Sequence changes in a minibinder against a type I restriction enzyme R protein N-terminal domain-containing protein

The target was a type I restriction enzyme R protein N-terminal domain-containing protein from Bacteroidota.

Target sequence: MMALHEIRFNIRTNQEGKEEIFDYWRKKFVALTPEEWVRQQFLNFLVTEKGYPQSLIAVEKLILVNRLSKRFDAVVYNQLRKPVMLIEFKAPTIALSQKTMEQAGRYNLSLKVNYLVISNGAQHYCCKIDHQNETFLFLTEIPEFNQLIG

Starting minibinder sequence: MEDIELIIIFRFEEEDDPRLITIVARVRVKRNGRESESDVKIEFEFDPGGEVTMRIIRGFSNPEVEEVFNRYLNLVASQLAAEARRERRRRRQ

A model of the two together, with the target as the first chain:
Amino acid sequence: MMALHEIRFNIRTNQEGKEEIFDYWRKKFVALTPEEWVRQQFLNFLVTEKGYPQSLIAVEKLILVNRLSKRFDAVVYNQLRKPVMLIEFKAPTIALSQKTMEQAGRYNLSLKVNYLVISNGAQHYCCKIDHQNETFLFLTEIPEFNQLIG
Amino acid sequence: MEDIELIIIFRFEEEDDPRLITIVARVRVKRNGRESESDVKIEFEFDPGGEVTMRIIRGFSNPEVEEVFNRYLNLVASQLAAEARRERRRRRQ
Repeated sequence: MMALHEIRFNIRTNQEGKEEIFDYWRKKFVALTPEEWVRQQFLNFLVTEKGYPQSLIAVEKLILVNRLSKRFDAVVYNQLRKPVMLIEFKAPTIALSQKTMEQAGRYNLSLKVNYLVISNGAQHYCCKIDHQNETFLFLTEIPEFNQLIG
Repeated sequence: MEDIELIIIFRFEEEDDPRLITIVARVRVKRNGRESESDVKIEFEFDPGGEVTMRIIRGFSNPEVEEVFNRYLNLVASQLAAEARRERRRRRQ
């Protein structure tokens, strides 16, 4: 017998008639927008297909660097509880490019985090940041959790 | 106000045609405390460029389940197509 898979949606209509979806990371209902759908889908992909522990992913996390705070749509931590991957989501209608990724990489060089991901659901860009040389290695796939170097 | 829990429990069927990914699914709807379910068979066909077409090849026996499934079809189809694409990649390895 082949393995069983499960997809679950908890949807409600608020008092204004707008749809909301339950987010298990934030433990609350959030507005069901195209970007939110991308976040939920991508994070579930990380957990189910790439072996990322759900408890090591934080959603809408503020990271402090040199008194500058930066918010990311999701942050992945390693087993030592250090941030190793920063994730930004875009609506599916927003096109991504390698230039988009390079600009985001330069903007985040001051963070000592090794991986940067941008996803619109259809396109995913992942790079590994070489902090010593301030360069980016673009990866063809999102790494398995056990492959992350942190 | 309406609370809906839509649950899709599914498995992939074995296929001889590498262009096809077929799932056999049980769709469960919990709606304001009432629960209903229906079985469905769904086929995904991939063209050479990787675009996917979804077809229901064995439809719903429960109209309430069908109504909820169709109401959220864009969400359901998007996620099921992503699962089908992952399974297709797995089979090609």

All structures and outcomes below were computed with a structural model, and none was confirmed by measurement.

The first candidate, F10Y, was predicted to bind about as well as the starting design, which remained the parent. Phe10, in the binder's first strand, made a backbone hydrogen bond with target His5 and lay against it. Tyr10 did both and also reached target Ile7, suggesting that the added hydroxyl was tolerated but offered little.

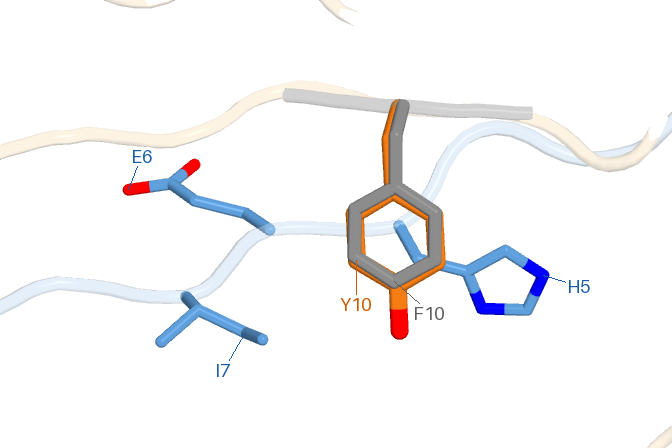
F10Y beside target His5, Glu6 and Ile7, with the old binder laid onto the new pose, the old side chain gray, the new one orange and target residues blue. The close-ups each come from a single predicted structure, whose polar contacts are dashed; some don't hold up in repeat predictions, and the text doesn't count them.

Q79R/R86A, in the binder's first helix, was more likely to bind by the model and became the parent. Arg79 kept the contacts of Gln79 with target Ile7 and Phe9 and extended to Asn44. Arg86 had rested against target Glu49, whereas Ala86 only grazed Thr48. Arginine's longer reach at position 79 may have helped, but neither swap was tested alone.

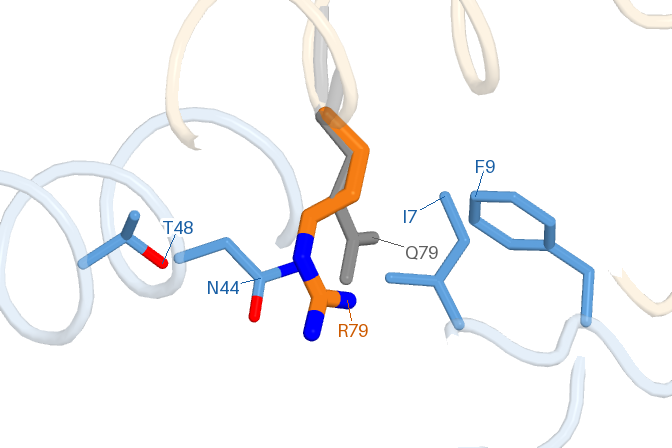
Q79R with target Ile7, Phe9, Asn44 and Thr48, the old binder superimposed on the new pose.

M1V/I4Q/E5R was predicted to bind worse and was dropped. In the parent, the terminal Met1 lay along target Thr13, Asn14 and Gln15, Ile4 paired its backbone with target Ile11, and Glu5 formed a salt bridge with target Arg8. The candidate could not be placed reliably, so its contacts were unknown. Repulsion between the new arginine and target Arg8 was one plausible cause, though the other swaps may have contributed.

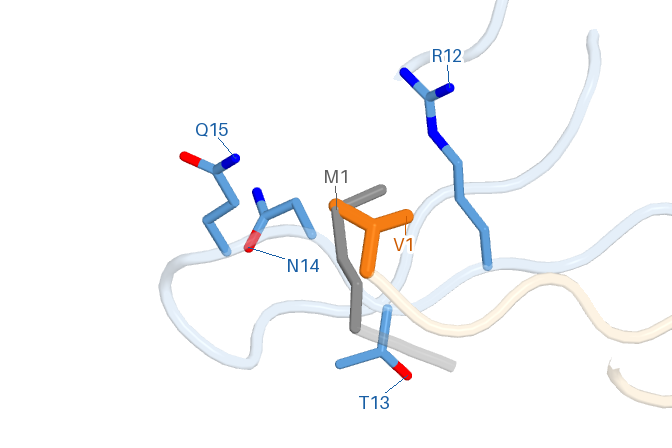
M1V near target Arg12, Thr13, Asn14 and Gln15.

R11T left the modelled likelihood of binding essentially unchanged, and the parent was retained. Arg11, in the binder's first strand, touched target Met2, while Thr11 touched both Met2 and Leu4. The position apparently did not need a long, positively charged side chain.

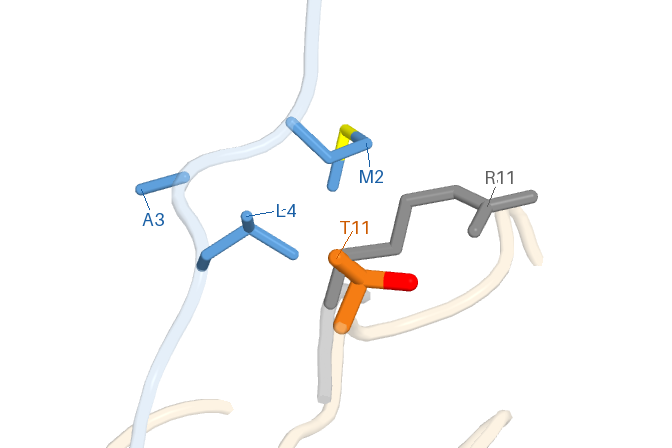
R11T next to target Met2, Ala3 and Leu4.

With E5W/L6Y, the model judged binding far less likely. The swaps replaced the binder's Glu5, which paired its charge with target Arg8, and Leu6, which packed against target Phe9 and shared a backbone hydrogen bond with it. No dependable arrangement of the complex emerged. Losing the charge, crowding the paired strands with aromatic rings, or both could have been responsible.

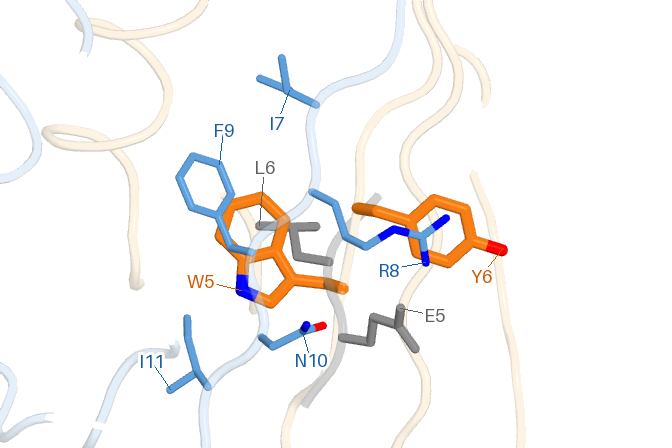
E5W/L6Y laid onto the parent's pose, with target Ile7, Arg8, Phe9, Asn10 and Ile11.

The helix candidate L75F/A82K was predicted to bind far worse. The parent's Leu75 sat in a hydrophobic patch formed by target Phe9, Ile21 and Trp37, and its Ala82 lay against target Glu49. The model could not settle on a placement for the candidate. A rigid phenyl ring may have fitted the patch poorly, but its effect could not be separated from that of the lysine.

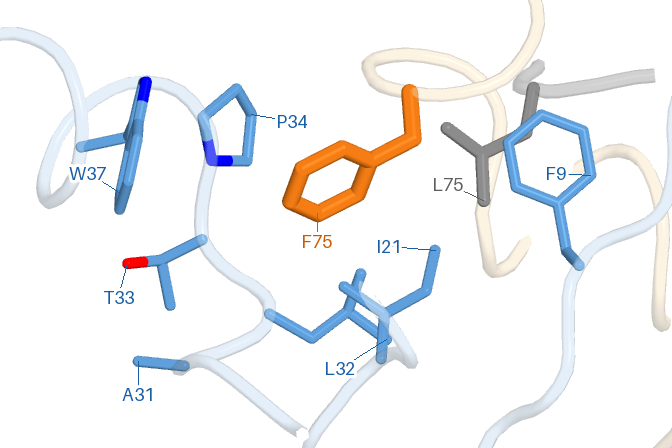
L75F among target residues including Phe9, Ile21, Leu32 and Trp37.

I8V/F10Y was about as likely to bind as the parent, by the model, and was not adopted. Binder positions 8 and 10 kept their backbone hydrogen bonds to target Ile7 and His5, respectively, while packing against Ile7 passed from position 10 to Val8. Binder Arg89 exchanged its salt bridge with target Glu49 for one with Glu144 and approached the like-charged Lys50. These conservative swaps seemed to leave the strand pairing undisturbed.

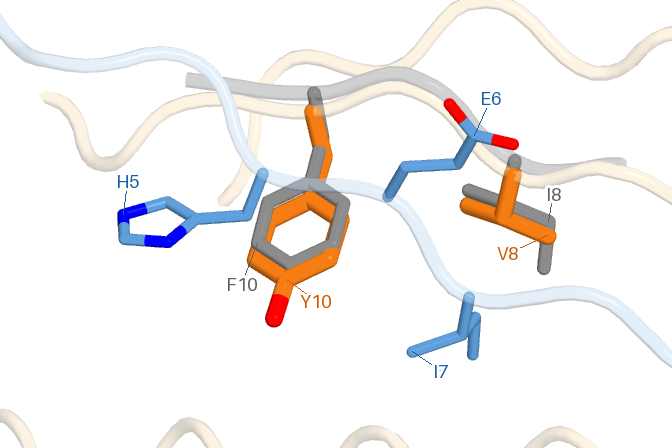
I8V/F10Y alongside target His5, Glu6 and Ile7.

For E5K/R89Q, the prediction was worse binding. Binder Lys5 still touched target Asn10, but the salt bridge to Arg8 was gone. In the helix, Arg89 had bonded to both the backbone and the carboxylate of target Glu49, whereas Gln89 merely brushed target Glu141. Binder Ser78 also lost its hydrogen bond to target Gln41. Each swap removed a favorable charge pair, so either could have accounted for the decline.

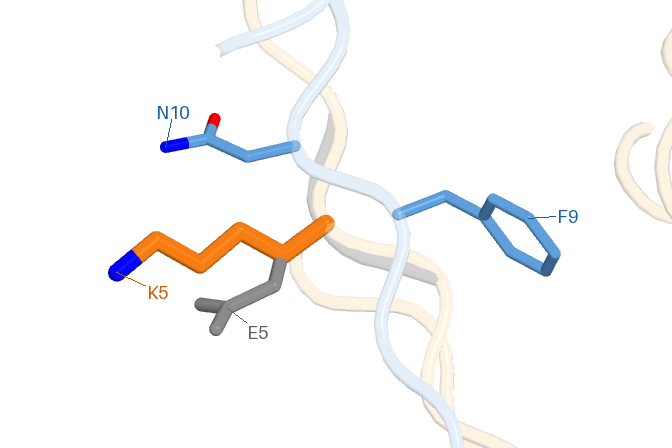
E5K with target Phe9 and Asn10, the old binder overlaid on the new pose.

I7V/I9K/S78D was predicted to bind better and was carried forward as the parent. In the strand, Val7 kept the contacts of isoleucine with target Glu6 and Arg8, and Lys9 settled against Glu6, which Ile9 had only skimmed. Binder Phe10 gained a backbone hydrogen bond with target Leu4 and contact with Glu6. In the helix, Asp78 stayed against target Gln41 but hydrogen-bonded to Trp37 instead. A carboxylate can accept a bond from the indole NH, and lysine suits an acidic neighbor, so both regions may have benefited.

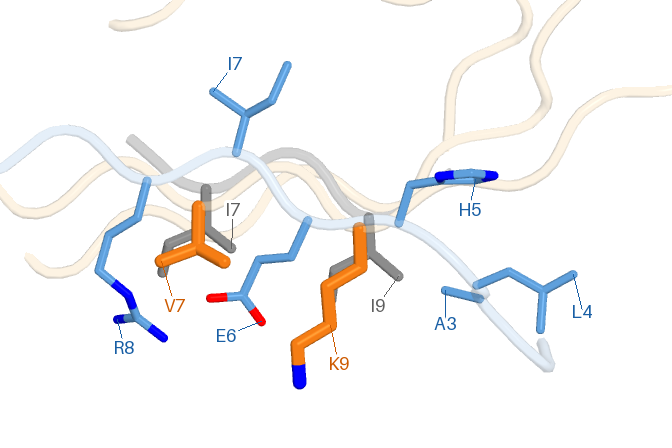
I7V and I9K opposite the target stretch from Ala3 to Arg8.

A86P made binding far less likely in the model. In the parent, Ala86 rested on target Thr48, but Pro86 held no stable contact. Binder Arg79, Glu83 and Arg85 lost their respective contacts with target Asn44, Thr48 and Glu49, although binder Arg88 gained a salt bridge to Glu49. Proline lacks the backbone NH that helical hydrogen bonding requires, and it probably distorted this part of the helix.

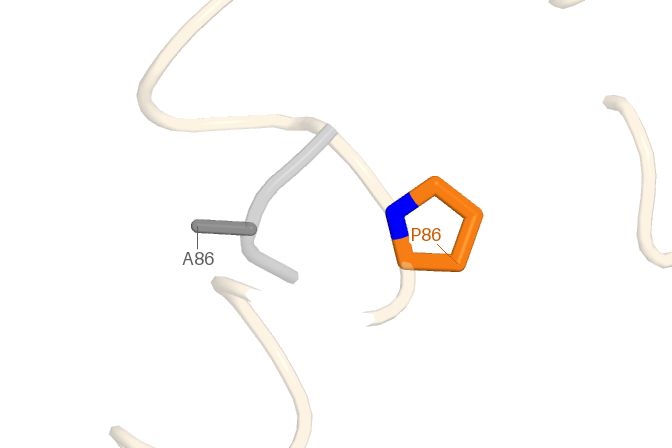
A86P with the old binder laid onto the new pose and no target residue near enough to draw.

L6Q/A25Y/L75V was expected to bind far worse than the parent. Binder Leu6 and Leu75 had both packed against target Phe9, with Leu75 also meeting Trp37, while Ala25 in the second strand hardly reached target Met1. The candidate's position on the target was too uncertain to interpret. A polar glutamine and a shorter valine may have weakened the hydrophobic cluster, although the bulky tyrosine could also have interfered.

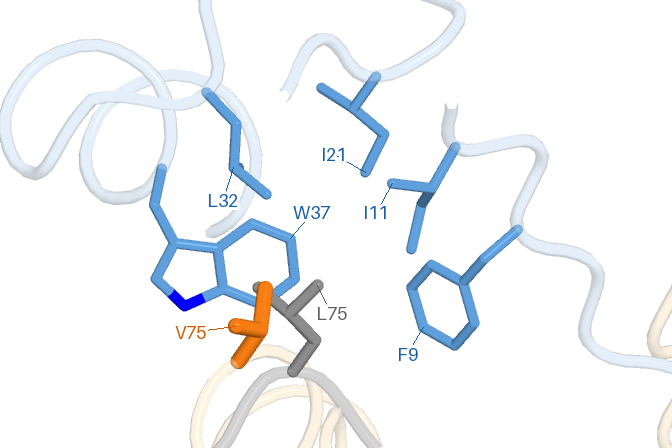
L75V placed on the parent's pose, with target Phe9, Ile11, Ile21, Leu32 and Trp37.

By the model, M1S/E5D/F10T was less likely to bind. Binder Ser1 gave up the contacts of methionine with target Asn14 and Gln15, while Asp5 preserved the salt bridge to target Arg8. Thr10 hydrogen-bonded to the backbone of target His5 but lacked the backbone bond to Leu4 and the ring's packing against His5, Glu6 and Ile7. Binder Phe12 also parted from His5. Despite new contacts from the helix, reduced packing at the ends of the strand seemed a reasonable explanation.

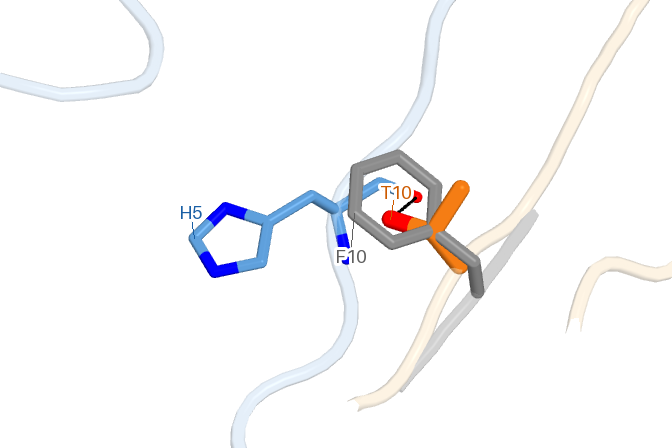
F10T beside target His5, with the old binder superimposed on the new pose.

V7T made no appreciable difference to predicted binding, so the parent stood. Binder Val7 touched target Glu6 and Arg8, whereas Thr7 touched only Glu6, and packing elsewhere showed both gains and losses. Threonine shares the branched, strand-favoring shape of valine, which may have mattered more here than hydrophobicity.

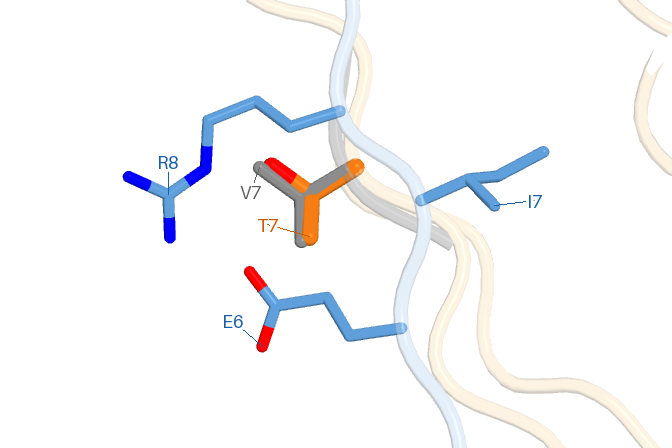
V7T facing target Glu6, Ile7 and Arg8.

F10Y/A86T was predicted to bind worse. Binder Tyr10 kept the backbone bonds to target Leu4 and His5 but no longer packed against Ile7, and Thr86 failed to maintain the contact of alanine with target Thr48. Further along the helix, Leu75 left target Phe9, and Asp78 lost its bond to target Trp37 and its contact with Gln41. Because F10Y had been neutral in earlier parents, threonine, a poor helix former, was the likelier cause, though it was not tested alone.

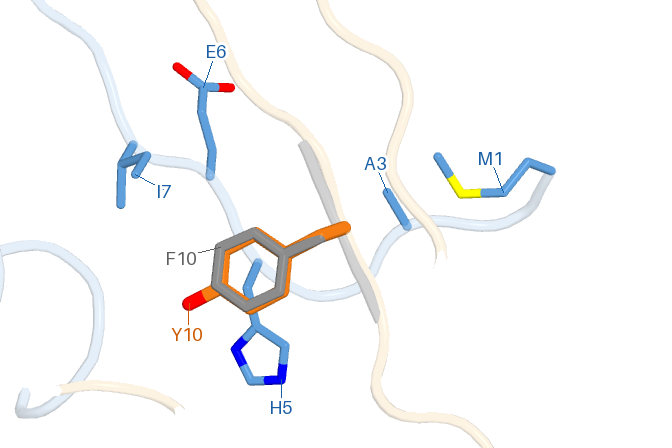
F10Y with target Met1, Ala3, His5, Glu6 and Ile7, the old binder overlaid on the new pose.

The single swap A82Q was far more likely to bind by the model, and it became the parent. Ala82, in the binder's helix, had scarcely reached target Thr48 and Glu49. Gln82 packed against both, as well as Asn44 and Phe45, and hydrogen-bonded to the backbone of target Gln41. Binder Val76 also gained contact with target Phe9, and binder Arg85 formed a salt bridge with Glu49. Glutamine appeared to fill a gap between the helices, with its amide anchoring it to the target.

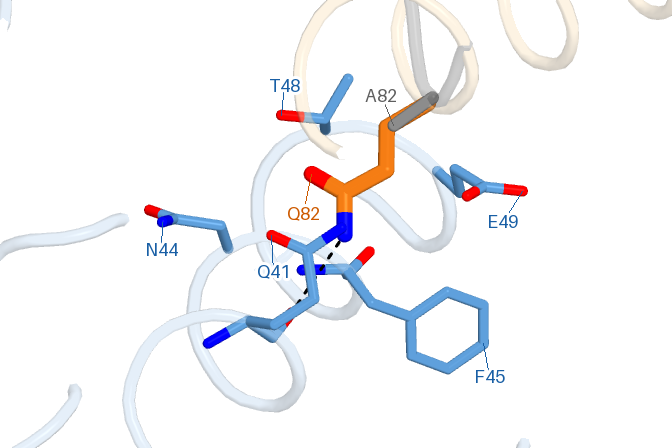
A82Q with target Gln41, Asn44, Phe45, Thr48 and Glu49.

I8L/D78V/L80Y was predicted to bind far worse and was discarded. Binder Leu8 kept the backbone bond to target Ile7, but Val78 lost the hold of aspartate on target Trp37 and Gln41. Leu80 had touched only target Ile7, whereas Tyr80 also reached Phe45 and Glu49 and hydrogen-bonded to Thr48. The binder shifted, its Leu6 losing packing against target Phe9 and its Phe10 losing the bond to target Leu4. The larger ring may have displaced the binder, though the missing aspartate or the strand swap could also have contributed.

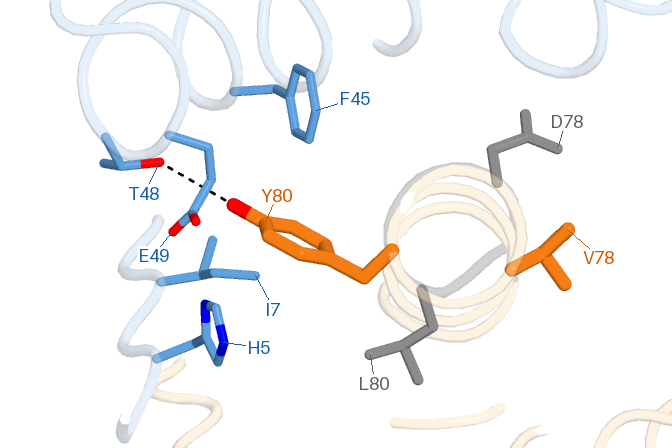
L80Y and D78V with target His5, Ile7, Phe45, Thr48 and Glu49, the old binder laid onto the new pose.

The best design overall carried I7V/I9K/S78D/Q79R/A82Q/R86A. It was predicted to bind far better than the starting design, and its interface was modelled with confidence.

Final sequence: MEDIELVIKFRFEEEDDPRLITIVARVRVKRNGRESESDVKIEFEFDPGGEVTMRIIRGFSNPEVEEVFNRYLNLVADRLAQEARAERRRRRQ

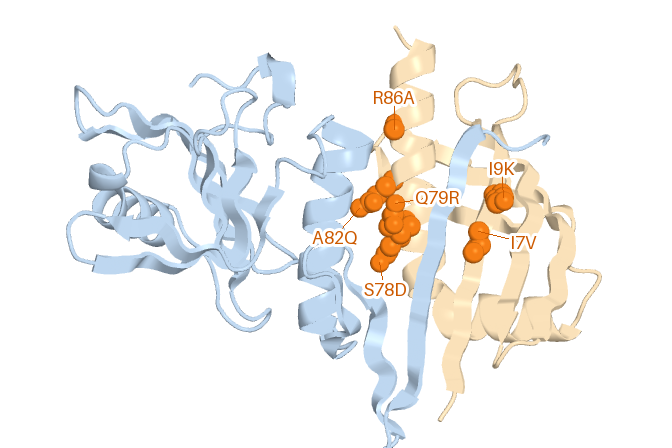
The whole final complex, with the target pale blue, the binder pale orange and the side chains that differ from the start as orange spheres.

Taken together, the predictions favored a binder that engaged this target with both a strand and a helix. Binder positions 2, 4, 6, 8 and 10 paired their backbone with the target strand running from Leu4 to Thr13. The preferred side chains were an acid at position 5 facing target Arg8, leucine at 6 against target Phe9, and an aromatic ring at 10 against target His5. Lysine at 9 accompanied an improvement, while positions 7 and 11 tolerated threonine.

On the helix, the clearest predicted gain came from glutamine at position 82, which reached the backbone of target Gln41. The favored designs also had leucines at 75 and 80 against the target's hydrophobic surface, aspartate at 78 bonded to target Trp37, arginine at 79 reaching target Asn44, and a small, helix-friendly alanine at 86. The predictions argued most directly against proline at 86. With less certainty, because the swaps came in groups, they also disfavored a positive charge at 5, threonine at 10 or 86, valine at 78, and the replacements tried for the leucines at 6, 75 and 80.